The target is a nucleoside deaminase from Actinomycetes: MNETGPLDPAGPQGERYILLAIELAERSRVAGDPPFGSILVDMAGVVVRSERNTVTSAQDITAHPELKLARWAAHSFKPEVCRTLAMYTSCQPCPMCTNVIARAGIGQVVYALSTQQLQELKPHGHIDPDSAIVEYNGPTQYTAAIVPLIGYYG

The starting design is a 70-residue minibinder: LSATTREMIRRLAQYVARDPGMPAEEIAALVRVNFPDFSPRQAEILYEALASRFGDDEEAFQELLRRLEQ

Predicted complex (target, then binder):
Amino acid sequence: MNETGPLDPAGPQGERYILLAIELAERSRVAGDPPFGSILVDMAGVVVRSERNTVTSAQDITAHPELKLARWAAHSFKPEVCRTLAMYTSCQPCPMCTNVIARAGIGQVVYALSTQQLQELKPHGHIDPDSAIVEYNGPTQYTAAIVPLIGYYG
Amino acid sequence: LSATTREMIRRLAQYVARDPGMPAEEIAALVRVNFPDFSPRQAEILYEALASRFGDDEEAFQELLRRLEQ
């Protein structure tokens, strides 16, 4: 149970971390990127790394701050250490980032704007890239497809 | 310096050393966000030490603490 410390979003530290993430979002807006920012904080309250959205400037549709932080954490630390980190982010992570955060084993996410609050800022008829329809066809070729998997899971 | 502050410095030094490509302005920003109550002199001393990427070198860490407490 985390009663106090860096994971308390109502405490002065939690408010400060959220404001730092928002500052990063503003930097992305000024740079012409989508306006989102995030930081990682460890158990001692150290801001370990910060990121902002660079999708436009880096020409990389995956360059969300949450994804970049989660990938860095998973590369830098073992899962048990990642579980001790908290991400503070200006907006609730999208489905892509939510999955990567979970895969990295990050223990907590604190966000300022919810997905619903963000949606309310969008004009009628706004189309998010995440809403694109992809046609999926399968299964097929079962006998061949299982060959590389034999023994992989035990 | 408090035990908490010393632990934060130790951890930050390890993180900065792990990222040899971290730009100088980012190191300076981490000093400011993590130690907002440091004087300009303390912030400069800490920045220079972190930029050297001493990591977990205990002798360097103790020397840094000594300079910060002057």

The site centres on the target's Asp42 to Ser50, two strand segments joined by a loop that presents Ala44, Val46 and Val47. Target Arg16, Leu20, Trp72, Ser76 and Phe77 lie around it. The binder meets this surface with its first two helices and the loop between them.

Each step makes one or more substitutions in the working design, the best binder so far. All structures and outcomes are computed, not measured in an assay.

## Step 1: Position 34

Is Asn34Phe enhancing, neutral or detrimental for affinity? It is predicted to be strongly detrimental. On the binder's second helix, Asn34 rests against target Val46 and Val47 and hydrogen-bonds to the Val47 backbone. Phenylalanine's bulkier side chain cannot make that bond, which may be why the variant has no reliable placement.

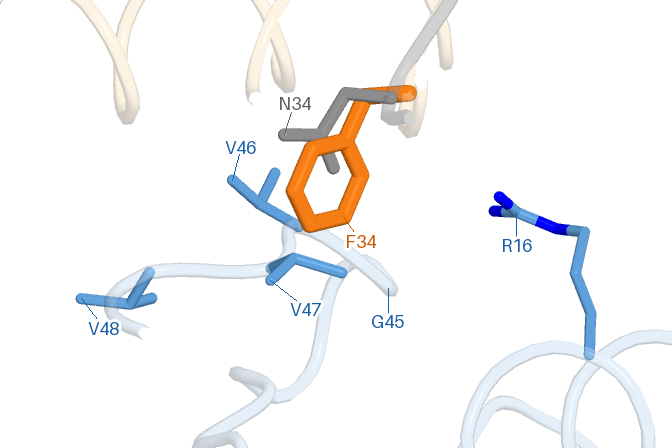
Asn34Phe laid onto the earlier pose, with the old side chain gray, the new one orange and target residues, including Val46 and Val47, blue. In every panel, a dashed line is a polar contact in that particular model; the discussion ignores those that don't recur across predictions.

## Step 2: Positions 7 and 15

Would Glu7Met + Tyr15Asp be a move backward? Yes, predicted binding worsens greatly. On the binder's first helix, Glu7 only grazes target Ala44, whereas Tyr15 hydrogen-bonds to target Asp42 and lies against Val46, Val48 and Phe77. No convincing complex emerges. Replacing that ring with a negative charge near Asp42 is the likelier cause, though the substitutions are not separated.

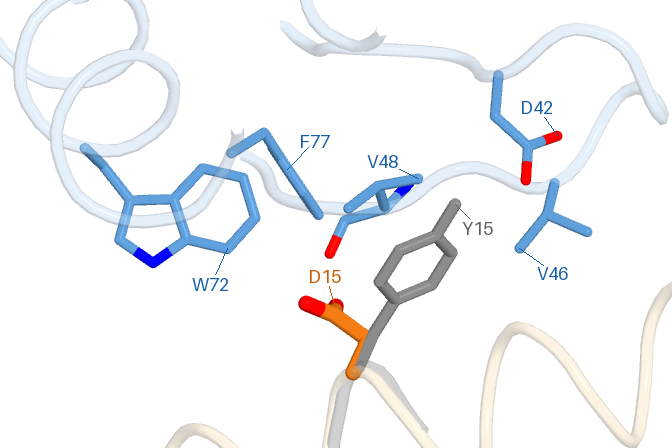
Tyr15Asp overlaid on the earlier pose, with target Asp42, Val46, Val48 and Phe77.

## Step 3: Position 19

Does Asp19Trp make the binder stick better? No, it makes computed binding worse. Asp19, in the binder's loop, forms a salt bridge with target Arg49. Tryptophan instead leans on target Arg49 and Trp72, and that packing apparently does not repay the lost charge pair.

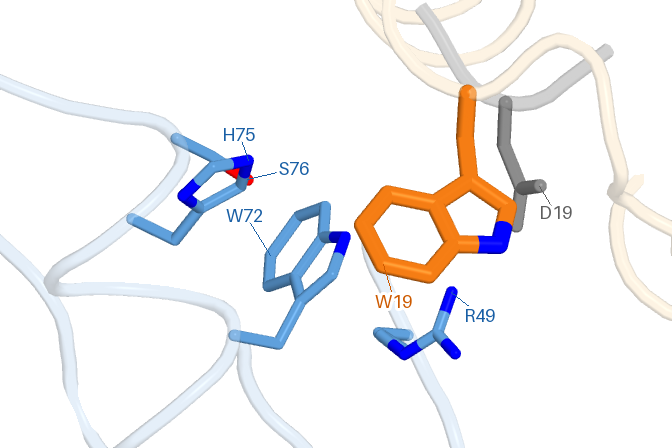
Asp19Trp beside target Arg49 and Trp72.

## Step 4: Position 33

True or false: the Val33Asp variant and the working design bind about equally? False; the variant is predicted to bind far worse. Binder Val33, on the second helix, touches target Leu20 and Val47 while its backbone hydrogen-bonds to target Arg16. The variant cannot be placed with confidence, plausibly because burying a carboxylate against hydrophobic side chains is costly.

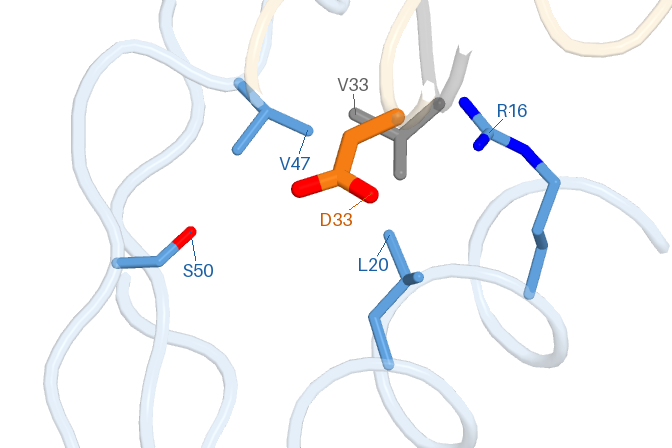
Val33Asp with target Arg16, Leu20 and Val47.

## Step 5: Positions 11 and 15

How would Arg11Met + Tyr15Phe change the interaction? It is expected to weaken it sharply. Both first-helix residues engage target Asp42, Arg11 through a salt bridge and Tyr15 through a hydrogen bond. Their replacements keep nonpolar bulk but lack those polar groups, and the binding mode becomes uncertain. This suggests that Asp42 needs a partner, without showing which loss matters more.

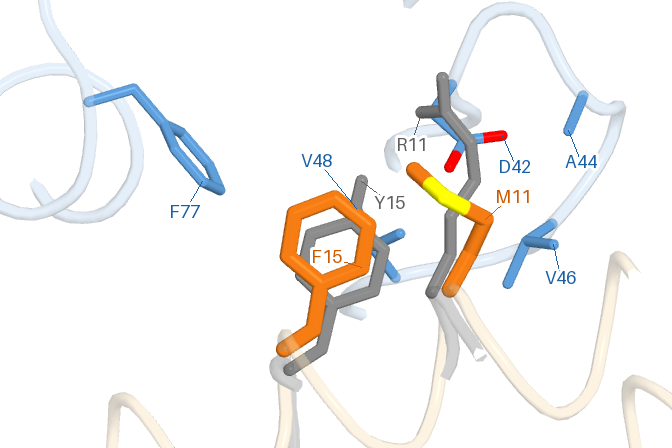
Arg11Met + Tyr15Phe around target Asp42, Ala44, Val46 and Phe77.

## Step 6: Positions 33 and 34

How does Val33Asp + Asn34Ile fare against the working design? It fares far worse in the prediction, with no dependable pose. Aspartate again brings charge toward target Leu20 and Val47, while isoleucine cannot reproduce asparagine's hydrogen bond to the Val47 backbone. Since Val33Asp is very damaging alone, isoleucine's share is unknown.

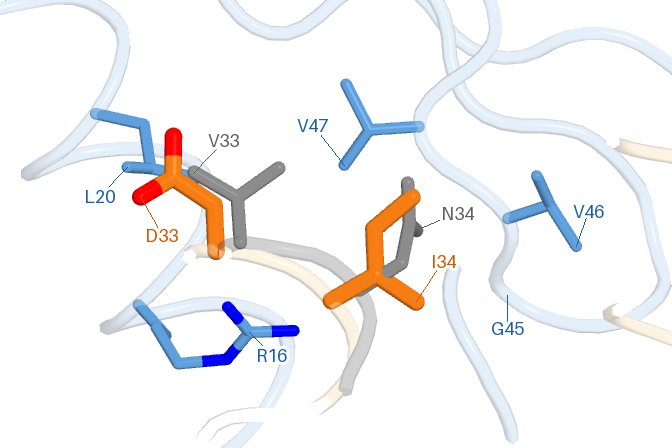
Val33Asp + Asn34Ile laid onto the earlier pose, near target Leu20, Val46 and Val47.

## Step 7: Position 34

Does Asn34Tyr enhance affinity, harm it or leave it alone? It severely harms predicted affinity, and the binder's placement is unresolved. Tyrosine can hydrogen-bond, but its hydroxyl sits beyond a large ring, probably too far out to meet the target's Val47 backbone as asparagine does.

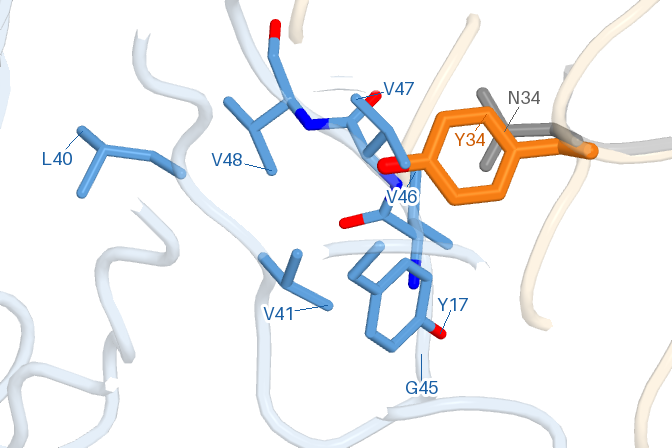
Asn34Tyr superimposed on the earlier pose, with target Gly45, Val46, Val47 and Val48.

## Step 8: Position 4

Would Thr4Arg set the binder back? No, predicted binding improves, and the variant becomes the working design. Thr4, early in the binder's first helix, has no consistent target contact. The longer arginine reaches the backbone of target Ala44 and hydrogen-bonds to it. That bond seems to outweigh the packing lost between binder Asn34 and target Val46.

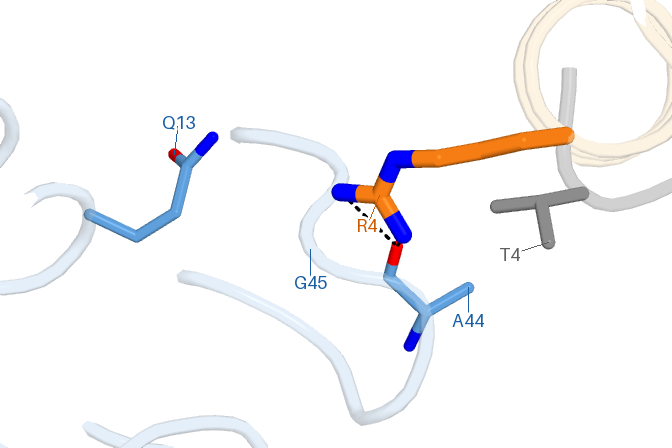
Thr4Arg with target Gln13, Ala44 and Gly45.

## Step 9: Positions 4 and 33

Does Arg4His + Val33Tyr help the binder hold on? Yes, modelled binding improves greatly, and both substitutions are carried forward. Binder His4 gives up the hydrogen bond and merely brushes target Ala44. Binder Tyr33 keeps valine's contacts with target Arg16, Leu20 and Val47 and extends to Ser50.

Elsewhere, binder Arg18 now meets target Ser76, binder Met22 meets target Arg49, and binder Glu26 hydrogen-bonds to the target's Ser50 backbone. Tyrosine's wider reach is a plausible explanation, but neither substitution is tested alone.

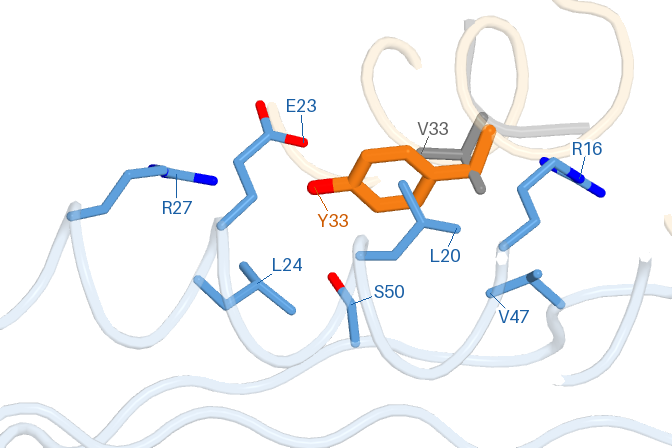
Val33Tyr among target Arg16, Leu20, Val47 and Ser50.

## Step 10: Position 11

Is it true that the Arg11Tyr variant binds about as well as the working design? No, its computed binding is much poorer. Tyrosine preserves arginine's packing against target Ala44 and Val46 but loses the salt bridge to Asp42. Binder contacts with target Ser76 and Arg49 also fall away. Packing alone appears insufficient at this position.

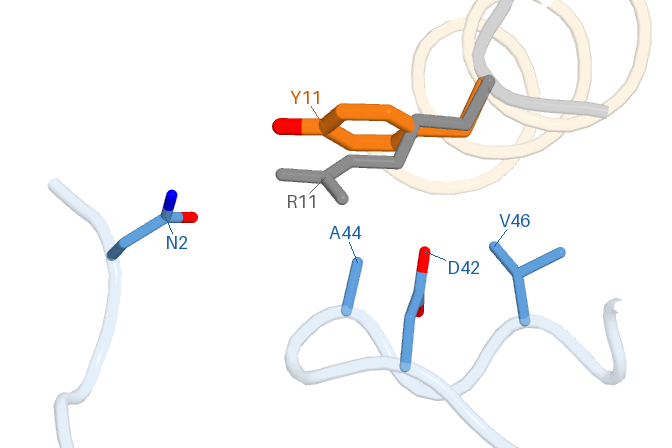
Arg11Tyr beside target Asp42, Ala44 and Val46.

## Step 11: Positions 30 and 33

What would Leu30His + Tyr33Leu do to the interaction? It is predicted to weaken it greatly. Leu30, on the binder's second helix, spans target Val47, Val48 and Arg49. Histidine touches Val48 and hydrogen-bonds to the Val47 backbone but misses Arg49, while binder Leu33 loses tyrosine's contacts with target Val47 and Ser50. The binder's loop also loses contacts with target Trp72 and Arg49. Reduced coverage by either substitution could be responsible.

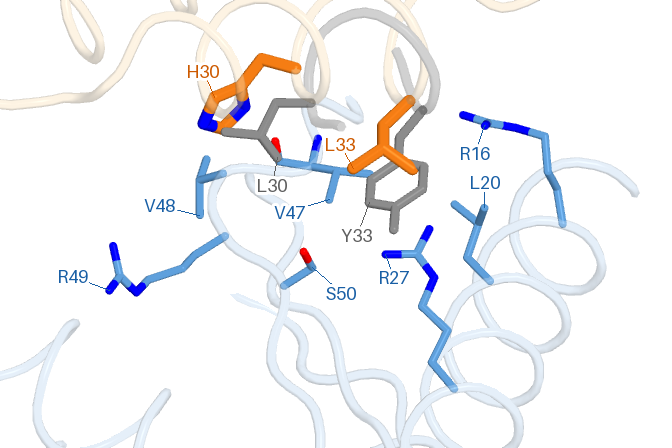
Leu30His + Tyr33Leu with target Leu20 and Val47 through Ser50.

## Step 12: Position 30

How does the Leu30Gln variant compare with the working design? Its predicted binding is far weaker. Glutamine retains only target Val47 among leucine's partners, and binder Arg18, Asp19 and Met22 lose contacts too. Leucine's branched, hydrophobic side chain may seat the helix in a way that supports the wider interface.

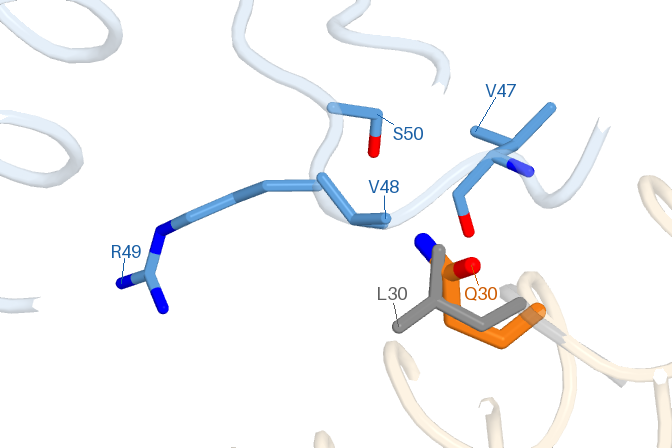
Leu30Gln against target Val47, Val48, Arg49 and Ser50.

## Step 13: Positions 26 and 33

Would you class Glu26His + Tyr33Glu as enhancing, neutral or detrimental? The prediction is strongly detrimental, with no trustworthy arrangement of the complex. Glu26, on the binder's second helix, lies against target Arg49 and hydrogen-bonds to Ser50, which histidine may not reproduce. Glutamate at binder position 33 would bring charge to target Leu20 and Val47, echoing Val33Asp. Both could contribute.

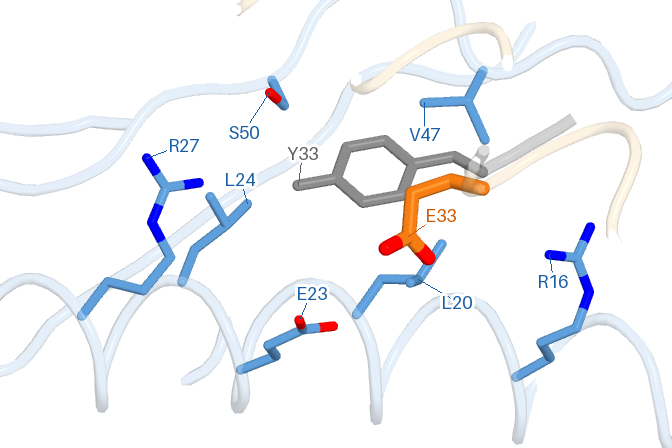
Tyr33Glu laid onto the earlier pose, with target Arg16, Leu20, Val47 and Ser50.

## Step 14: Position 12

Would Leu12Trp be a move backward? Yes, modelled binding drops steeply. Leu12, on the binder's first helix, sits against target Val46, as do binder Met8, Arg11 and Tyr15. Tryptophan probably overcrowds this cluster, although the variant's pose is too uncertain to show it.

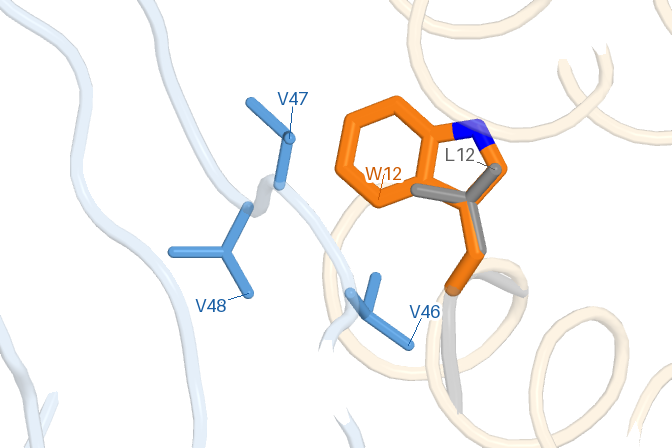
Leu12Trp near target Val46, Val47 and Val48.

## Step 15: Position 34

Does Asn34Val make the binder stick better? No, it is expected to bind much worse, and no clear binding mode appears. Valine is compact, so excess bulk cannot explain every loss here. All the replacements tried lack asparagine's short amide, which points to its hydrogen bond with the target's Val47 backbone.

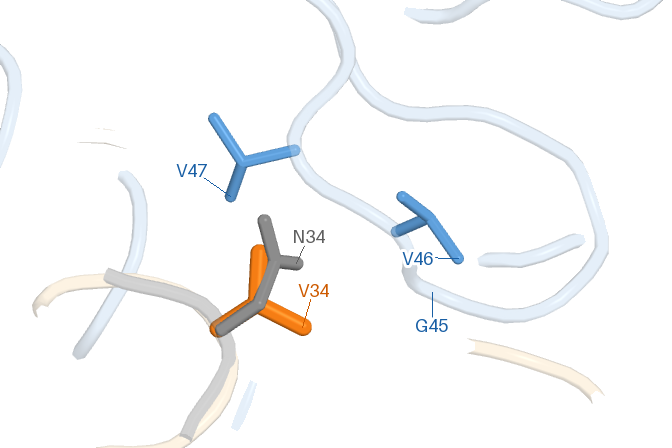
Asn34Val overlaid on the earlier pose, beside target Gly45, Val46 and Val47.

## Step 16: Position 18

True or false: the Arg18Asn variant and the working design bind about equally? True, as predicted, and the working design keeps its arginine. This first-helix residue touches target Ser76 and Phe77 and hydrogen-bonds to the Ser76 backbone. Asparagine makes no lasting contact, and binder Met22 leaves target Arg49. The lost contacts do not explain the tie; they may contribute little.

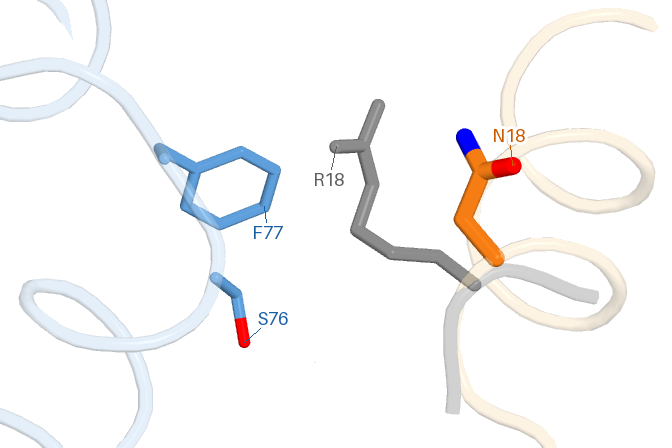
Arg18Asn with target Ser76 and Phe77.

## What the predictions favor

The best design overall comes from step 9, carries Thr4His + Val33Tyr relative to the start, and is predicted to bind far better than it: LSAHTREMIRRLAQYVARDPGMPAEEIAALVRYNFPDFSPRQAEILYEALASRFGDDEEAFQELLRRLEQ

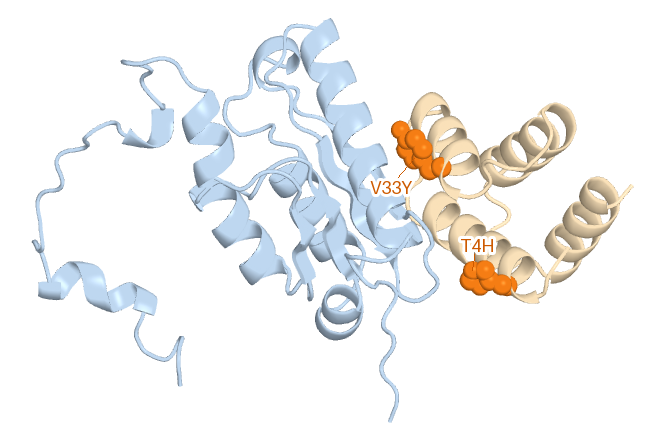
The final complex, with the target pale blue, the binder pale orange and binder His4 and Tyr33 as orange spheres.

The predictions favor a binder that covers the target's Val46 to Val48 with well-fitted hydrophobic side chains, here Met8, Leu12, Tyr15 and Leu30. Tyrosine at binder position 33 extends that cover from target Leu20 to Ser50, though its benefit is seen only alongside His4.

They also favor specific polar partners: binder Arg11 and Tyr15 for target Asp42, binder Asp19 for target Arg49, and binder Asn34 for the target's Val47 backbone. Binder Glu26 may help at target Ser50, while position 18 seems more forgiving.

In the binder, they argue against negative charge at 33 and probably 15, a polar side chain at 30, a bulky ring at 12, and trading the charges at 11 and 19 or the short amide at 34 for packing alone.